# Designing an antibody Fv against 8-oxo-dGTP diphosphatase

The target is 8-oxo-dGTP diphosphatase from Alphaproteobacteria: MTDRRIVYVSAGVLMQPDRTLLVARRPAGKAMAGLWELPGGKIEVGETPEEALVRELREEIAVTVHPAKASPLTFASHAYDNFHLVMPVFLVRDWDGEPTPREGQELKFVAPGDLHDLDAPEADLPLFDFIRDFDKAGGFA

The starting Fv, numbered sequentially along VH and along VL, is: VH: EVKLVESGGGLVQPGGSLSLSCAASGFIFEDYAMTWVRQPPGKALEWLALIDELYREFTTEYSASVKGRFTISRDNSQSILYLQMNALRAEDSATYYCTRDIGSSSAGEYWGQGTTLTVSS VL: DIQMTQSPASLSVSVGETVTITCRATKNVGMAVAWYQQKQGRSPQLLVYAADRLADGVPSRFSGSGSGTQFSLRINSLQSEDFGNYYCQHILESPYTFGGGTKLEIK

In silico complex, binder last:
């Protein structure tokens, strides 16, 4: 029998009117260096998932989002050897500030159809599938 | 209250080995990256090694000055951080600090009092 | 490895003055810089992380600034308890190297 920790992470799909979304690549010398991911981070004790996302966006890319502007979109669920990841994902279409790397990461906007051209963590691949398919079905219109 | 207590320092001959430990309390140990930093007498701080937290699967990183000689590890059940030091040299003489990193950053938010290693013949 | 060049190496100032300590990285580190204070005989204490964020409990007379390769720690209205050593550190990528330190002495 295994006591499996659940790790909660909030992530954001920051989408421009042309339906491109923001992705960030971790700098060299950090865990998962060189991989592309949605911006976000661990939910701290006492935070809602929306509050954690808003805090992480301000810290990581200098973007200010009102929590009410973070709409639930989907979630990711992935088993690791020693924990299970649960990642609520929010759609954000409205923010203040220009996305600016504050942690040495590389930032870019990509179309949903181009997500699978990116090197990404295995846990994110089903999420990228969802985003691509949701866009193809007109879900972001 | 977060508390970090290093121990295991002492006097060792060149080429010898020593293991340092850092007892942690007041927080969920496996949720935080932990770091060893040293400071030779009268000199600057030197980053040595890091062992990451549960979400990052406890991966390790080392400075070039200690890679291959020092091993960082953690016992998450007892909340103890370790530094195994082999092939010690005179330039390894220093006060050794353990740190708990702040959130998702590698900055040392909490520091222990330090333990002193002297490598001398 | 990214090196951090810290200046000045030492500084002698009076209580009430404003002090600026600088740090230069050999590579663009974005905003991934931390600053520490170490009083004589004591362990280091985090002052600033992510270039401009004060750690909990740090007085507002301390502030950090900069991005890319140049960073500053500013102490407004210096107080007698502020003397000691100050270090910058980049926190971009392993190895997370420190600057050489600045000794702040009160006249």
């Amino acid at each position: 029998m295994t006591d499996r920790r659940i790790v909660y992470v909030s992530a954001g799909v920051l989408m421009q009117p042309d339906r491109t979304l923001l992705v960030a690549r971790r700098p060299a010398g950090k865990a998962m260096a060189g991989l592309w991911e949605l911006p976000g981070g661990k939910i701290e004790v006492g935070e809602t998932p929306e509050e954690a996302l808003v805090r992480e966006l301000r810290e990581e890319i200098a973007v200010t989002v009102h929590p009410a502007k973070a709409s639930p979109l989907t979630f990711a669920s992935h088993a690791y050897d020693n924990f299970h990841l649960v990642m609520p994902v929010f759609l954000v279409r409205d923010w203040d500030g220009e996305p600016t790397p504050r942690e040495g990461q590389e930032l870019k906007f990509v179309a949903p159809g181009d997500l699978h051209d990116l090197d990404a963590p295995e846990a994110d691949l089903p999420l990228f599938d969802f985003i691509r398919d949701f866009d193809k079905a007109g879900g972001f219109a | 209250e977060v508390k970090l207590v290093e121990s295991g320092g002492g006097l060792v001959q060149p080429g010898g080995s020593l293991s340092l430990s850092c007892a942690a309390s007041g927080f969920i140990f496996e949720d935080y990256a932990m770091t060893w930093v040293r400071q030779p007498p009268g000199k600057a701080l030197e980053w040595l090694a890091l062992i990451d937290e549960l979400y990052r699967e406890f991966t390790t990183e080392y400075s070039a000055s200690v890679k291959g000689r020092f091993t960082i590890s953690r016992d998450n059940s007892q909340s103890i951080l370790y530094l195994q030091m082999n092939a010690l040299r005179a330039e390894d003489s220093a006060t050794y600090y353990c740190t708990r990193d702040i959130g998702s950053s590698s900055a040392g938010e909490y520091w222990g009092q330090g333990t002193t290693l002297t490598v001398s013949s | 490895d990214i090196q951090m060049t810290q200046s000045p190496a030492s500084l002698s100032v009076s209580v009430g003055e404003t002090v600026t300590i600088t740090c230069r990285a050999t590579k663009n580190v974005g905003m991934a810089v931390a600053w520490y204070q170490q009083k004589q005989g004591r362990s280091p204490q985090l002052l600033v992380y992510a270039a401009d964020r004060l750690a909990d409990g740090v007085p507002s007379r301390f502030s950090g600034s900069g991005s890319g390769t140049q960073f500053s720690l500013r102490i407004n209205s210096l107080q007698s308890e502020d003397f000691g050593n100050y270090y910058c550190q980049h926190i971009l990528e392993s190895p997370y190297t420190f600057g050489g330190g600045t000794k702040l002495e009160i006249k």

Every structure here is computed and every binding outcome is inferred from those structures, with nothing measured.

## The contacts with target Lys42 and the 101–104 loop

VH Glu53 forms a salt bridge with target Lys42, and VL Ala50 grazes target Arg102. Does changing Glu53 to Asp and Ala50 to Pro make the binder less effective?

Yes, it is predicted to be far less effective, so the starting design remains the reference, the design to beat. Asp53 keeps the bridge, Pro50 rests against Arg102, and VL Tyr49 gains a hydrogen bond to target Glu103. However, VH Tyr55 leaves Lys42 and VH Glu57 leaves target Tyr80. The shorter acid or the rigid proline may shift the fit.

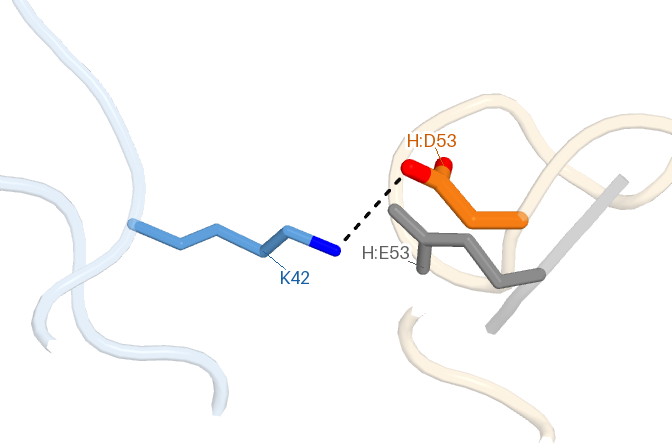
VH Glu53 to Asp beside target Lys42, with the old side chain gray, the new one orange and the target blue. Throughout, dashed lines are the polar contacts of just the one model drawn; the text counts only contacts that most of the models share.

VL Gly30 has no lasting contact with the target. Does Gly30 to Ser make the binder stick better?

Yes, predicted binding improves, and this becomes the reference. Ser30 hydrogen-bonds to the backbone of target Gly104. Glycine leaves its backbone accessible, which probably suits a small polar partner.

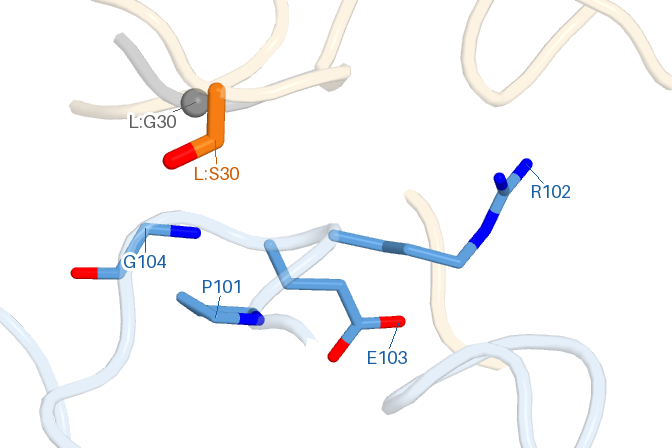
VL Gly30 to Ser beside target Pro101, Arg102, Glu103 and Gly104.

## The patch around target Phe83

VH Leu54 lies against target Arg5, Val7, Asn82 and Phe83, while VH Tyr55 covers target Val7, Val9, Lys42 and Phe83. Does changing Leu54 to Tyr and Tyr55 to Met weaken binding?

Yes, greatly, according to the prediction, and the reference stands. The variant has no reliable placement on the target, so its contacts cannot explain the loss or single out either change.

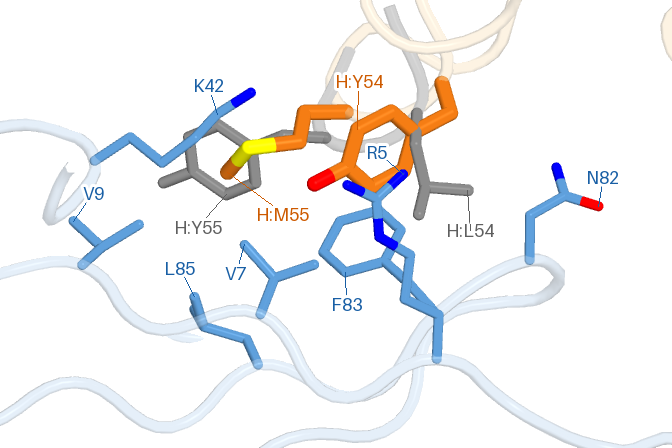
VH Leu54 to Tyr and Tyr55 to Met among target Arg5, Val7, Val9, Lys42, Asn82, Phe83 and Leu85.

The next round changes VH Tyr55, on that same patch, to Arg, and VL Ser30, the partner of target Gly104, to Lys. Is this an upgrade over the reference?

No, it is a large predicted downgrade, and neither change is kept. Arg55 touches the same residues as the tyrosine, and Lys30 bonds to the backbones of target Gly104 and Gln105, so lost contacts are not the explanation. One plausible cost is placing a positive charge among hydrophobic side chains and beside target Lys42, though Lys30 may share the blame.

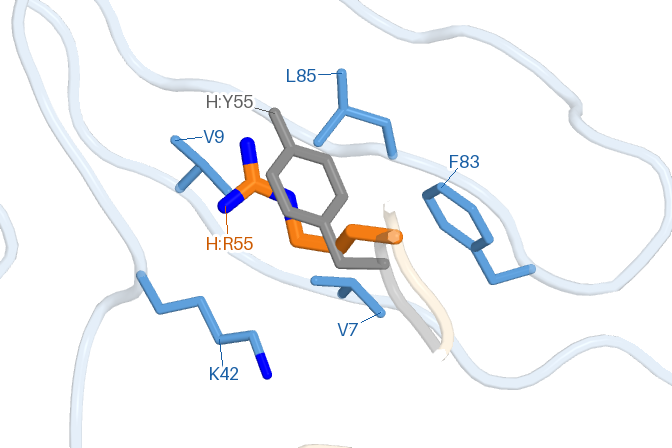
VH Tyr55 to Arg among target Val7, Val9, Lys42, Phe83 and Leu85.

VH Asp31 makes a salt bridge with target Arg5 and a backbone hydrogen bond with target Lys42, while VH Leu54 sits on the Phe83 patch. Would a colleague be justified in expecting poorer binding from Asp31 to Glu with Leu54 to Gln?

Yes, predicted binding is much poorer, and the pair is dropped. No dependable pose emerges. A longer acid could misalign the bridge, or a polar amide could suit the patch badly, but this round cannot tell which.

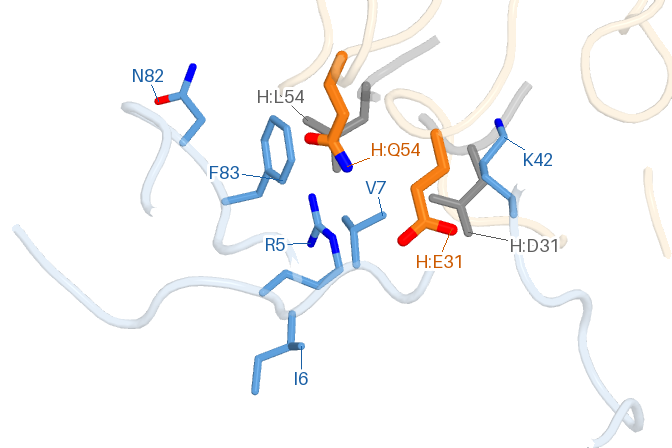
VH Asp31 to Glu and Leu54 to Gln near target Arg5, Ile6, Val7, Lys42, Asn82 and Phe83.

## The target loops bearing Gly29 and Arg102

VL Met31 leans on target Arg102 and shares a backbone-to-backbone hydrogen bond with it. VL Tyr96 only brushes target Lys30. What happens if we go with Met31 to Ala and Tyr96 to Phe?

Modelled binding improves, and both changes join the reference. Ala31 retains the bond and the packing, which suggests that a long side chain is unnecessary there. Phe96 lightly touches target Gly29. These similar contacts do not reveal which change helps.

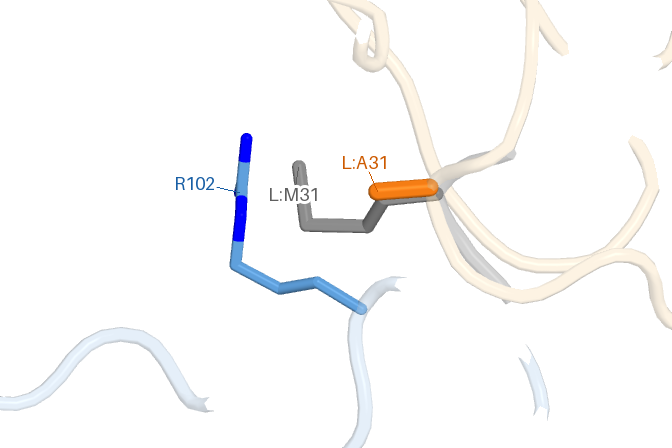
VL Met31 to Ala beside target Arg102.

VL Ser94 just reaches target Gly29. Does Ser94 to Ala render the binder less effective?

No, it is predicted to be about equally effective, and the reference keeps serine. Ala94 makes a backbone-to-backbone hydrogen bond with Gly29, while VL Arg53 loses its packing against target Glu59. The gain and loss may cancel.

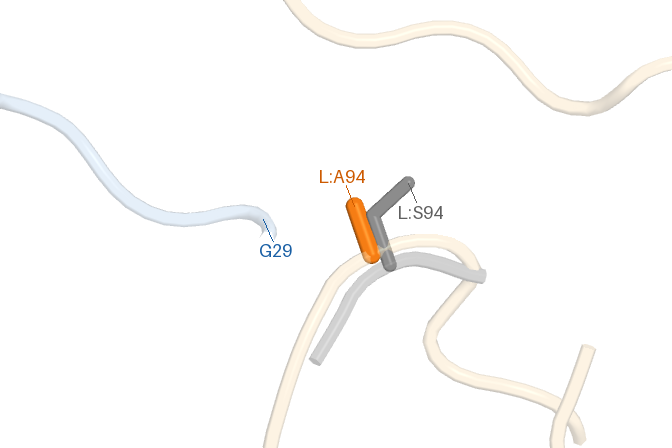
VL Ser94 to Ala beside target Gly29.

VL Ser30 now rests on target Arg102 as well as bonding to the target's Gly104 backbone. Does returning Ser30 to Gly give a better grip?

No, it makes predicted binding worse, so serine stays. Gly30 merely skims target Pro101 and Arg102, and the hydrogen bond is gone. This reversal supports the idea that serine's contacts are useful.

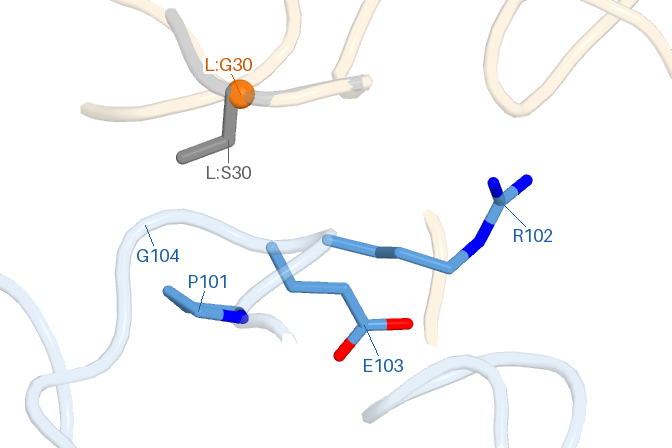
VL Ser30 to Gly beside target Pro101, Arg102, Glu103 and Gly104.

VH Glu30 forms a salt bridge with target Arg5, and VL Ala31 holds target Arg102 through packing and a backbone bond. Does changing Glu30 to Asp and Ala31 to Leu weaken binding?

Yes, computed binding falls, and the reference is unchanged. The shorter Asp30 hardly reaches Arg5. Leu31 still touches Arg102 but lacks the backbone bond, and VL Ser30 trades its contacts for a bond to the backbone of target Pro101. Either lost reach in VH or crowding in VL could be responsible.

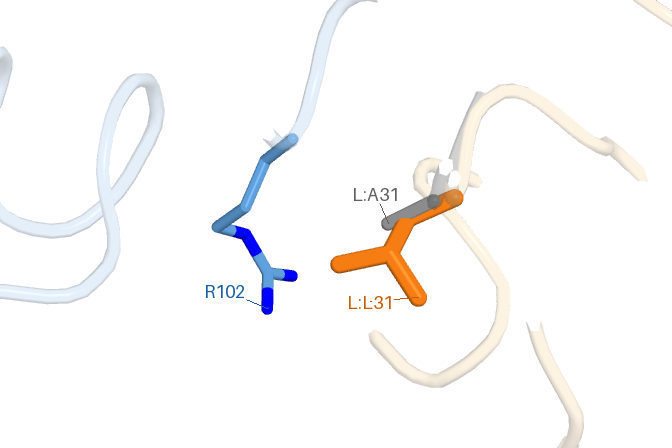
VL Ala31 to Leu beside target Arg102.

## CDR-H2 and CDR-L3

VH Leu54 contacts target Arg5, Val7, Asn82 and Phe83, and VL Leu92 lies on target Gly104. Is Leu54 to Phe with Leu92 to Glu an upgrade?

No, the prediction is a steep downgrade, and both are discarded. With no trustworthy pose, we can only guess that the ring fits poorly or that the acid is a bad substitute for nonpolar packing.

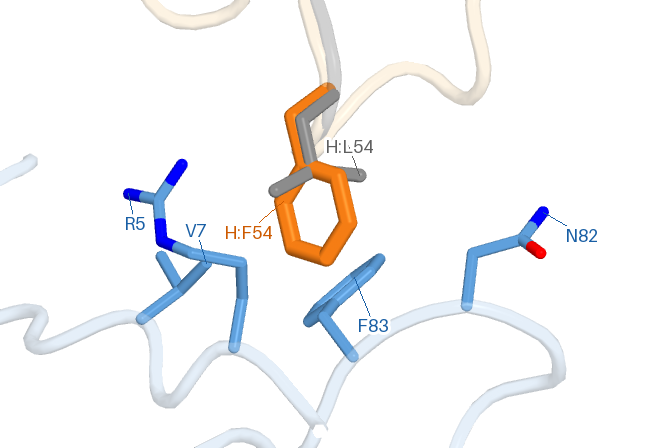
VH Leu54 to Phe, laid onto the earlier design's pose, near target Arg5, Val7, Asn82 and Phe83.

Next to VL Leu92 and its contact with target Gly104, VL Glu93 grazes target Ala28 and Gly29. Is it true that Leu92 to Tyr with Glu93 to Arg binds more poorly than the reference?

Yes, it is expected to bind more poorly, and it is set aside. Tyr92 covers target Glu103 and Gly104, Arg93 meets Ala28, and VH Arg56 gains packing against target Arg26 and a salt bridge with target Glu37. Yet VL Ser30 and Ala31 lose their hydrogen bonds to the target backbone, which may matter more than the added contacts.

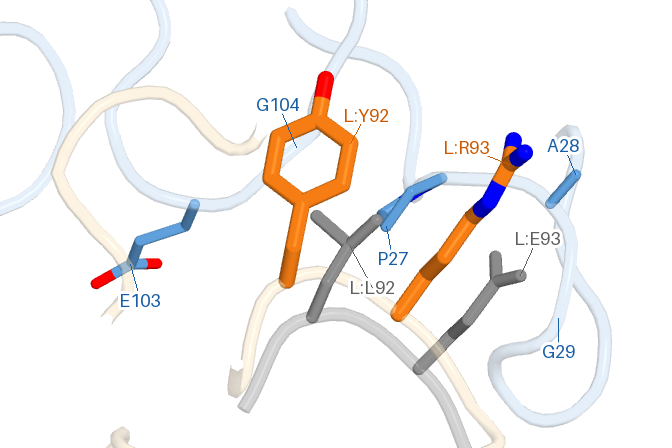
VL Leu92 to Tyr and Glu93 to Arg near target Pro27, Ala28, Gly29, Glu103 and Gly104.

VH Arg56 touches target Ala31 and sits near target Arg26, another positive charge. VL Leu92 still lies on target Gly104. What happens with Arg56 to Tyr and Leu92 to Val?

Predicted binding improves, and the pair enters the reference. Tyr56 keeps the Ala31 contact and both packs against and hydrogen-bonds to Arg26, while Val92 stays on Gly104. Elsewhere, VL Ser30 reaches target Glu103, and VL Ile91 and Ser94 gain hydrogen bonds with target Lys30 and Gly29, respectively. VH Leu54 and Tyr55 slip off target Val7, and Tyr55 also leaves target Lys42. Relief of charge repulsion is a plausible reason for the gain, although valine's contribution cannot be separated.

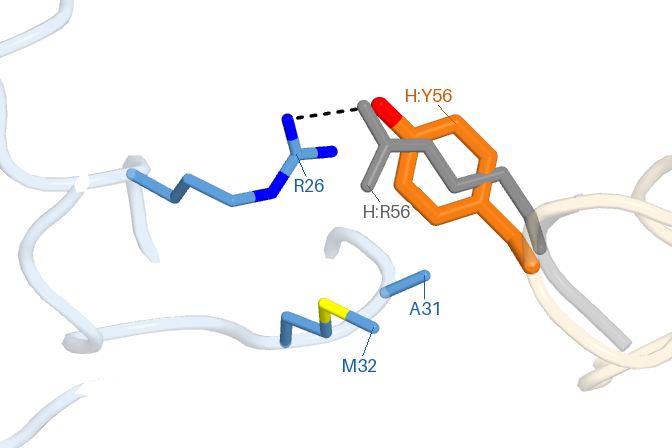
VH Arg56 to Tyr beside target Arg26, Ala31 and Met32.

## Across the VH loops

VH Asp31 pairs with target Arg5 and has a backbone hydrogen bond with target Lys42. Does Asp31 to His make the binder less effective?

Yes, far less effective in the prediction, so aspartate stays. His31 preserves the backbone bond but loses the salt bridge, and VH Leu54 comes away from target Asn82. Because this change is made alone, it points to the negative charge beside Arg5 as important.

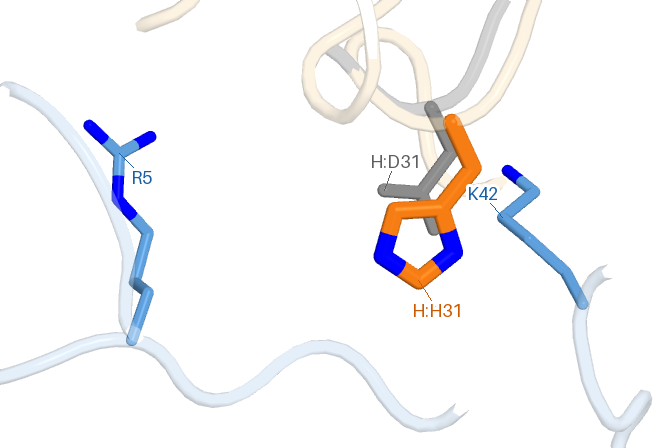
VH Asp31 to His beside target Arg5 and Lys42.

VH Ser104 makes glancing contact with target Glu56, Glu59 and Glu103. Does Ser104 to Thr help the binder stick?

No, modelled binding stays roughly level, and the reference is retained. Thr104 has no persistent target contact, suggesting that neither side chain contributes much.

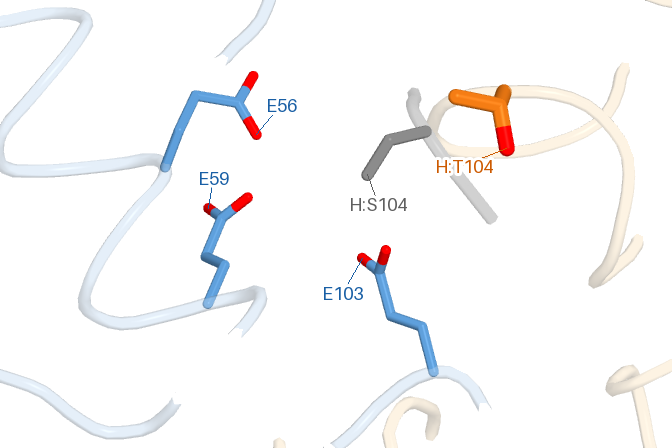
VH Ser104 to Thr near target Glu56, Glu59 and Glu103.

VH Leu54 now nestles against target Arg5, Asn82 and Phe83. Does Leu54 to Tyr, on its own, weaken binding?

Yes, predicted binding weakens, and leucine is kept. Tyr54 exchanges Asn82 for target Val7, and VH Tyr55 regains target Val7 and Lys42. However, VH Glu30 loses its bridge to Arg5, VH Glu57 leaves target Tyr80, and VL Ser94 loses its backbone-to-backbone bond with target Gly29. The larger ring seems to gain local packing at the expense of the wider fit.

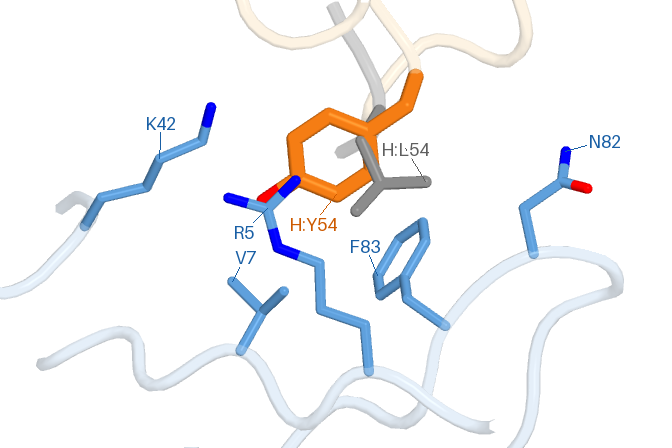
VH Leu54 to Tyr among target Arg5, Val7, Lys42, Asn82 and Phe83.

## The whole interface

The best design carries VH Arg56 to Tyr, along with VL Gly30 to Ser, Met31 to Ala, Leu92 to Val and Tyr96 to Phe. It is predicted to bind far better than the start, with a confidently modelled interface.

Its sequence is: VH: EVKLVESGGGLVQPGGSLSLSCAASGFIFEDYAMTWVRQPPGKALEWLALIDELYYEFTTEYSASVKGRFTISRDNSQSILYLQMNALRAEDSATYYCTRDIGSSSAGEYWGQGTTLTVSS VL: DIQMTQSPASLSVSVGETVTITCRATKNVSAAVAWYQQKQGRSPQLLVYAADRLADGVPSRFSGSGSGTQFSLRINSLQSEDFGNYYCQHIVESPFTFGGGTKLEIK

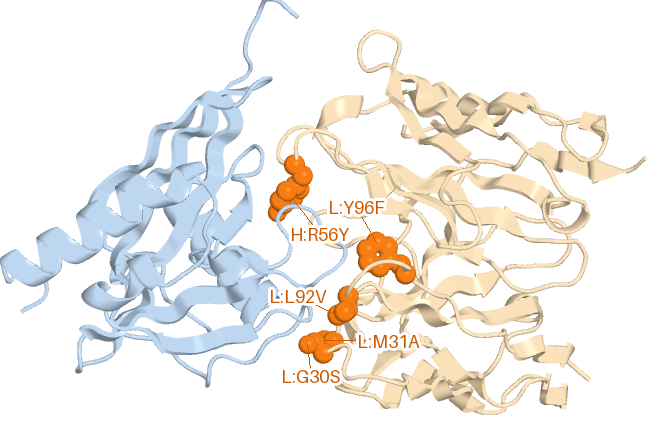
The whole final complex, with the target pale blue, the binder pale orange and the side chains that differ from the start as orange spheres.

In VH, the predictions favor acids facing the target's basic residues: Glu30 and especially Asp31 at target Arg5, and Glu53 at target Lys42. They favor leucine at VH 54 and tyrosine at VH 55 on the target's Phe83 patch, and a neutral, hydrogen-bonding Tyr56 beside target Arg26.

In VL, they favor compact Ser30, Ala31 and Val92 along the target's 101–104 loop, where backbone hydrogen bonds appear valuable. VL Asp52, never varied, bridges to target Arg102, while VL Ile91, Ser94 and Phe96 meet target Gly29 and Lys30.

Single changes argue against histidine at VH 31, tyrosine at VH 54 and glycine at VL 30. Paired changes, less decisively, argue against shortening VH Glu30 or Glu53, putting positive charge at VH 55 or 56, and using bulky side chains at VL 31 or 92. The predictions generally favor preserving the salt bridges to target Arg5 and the bonds to the target's backbone over adding packing.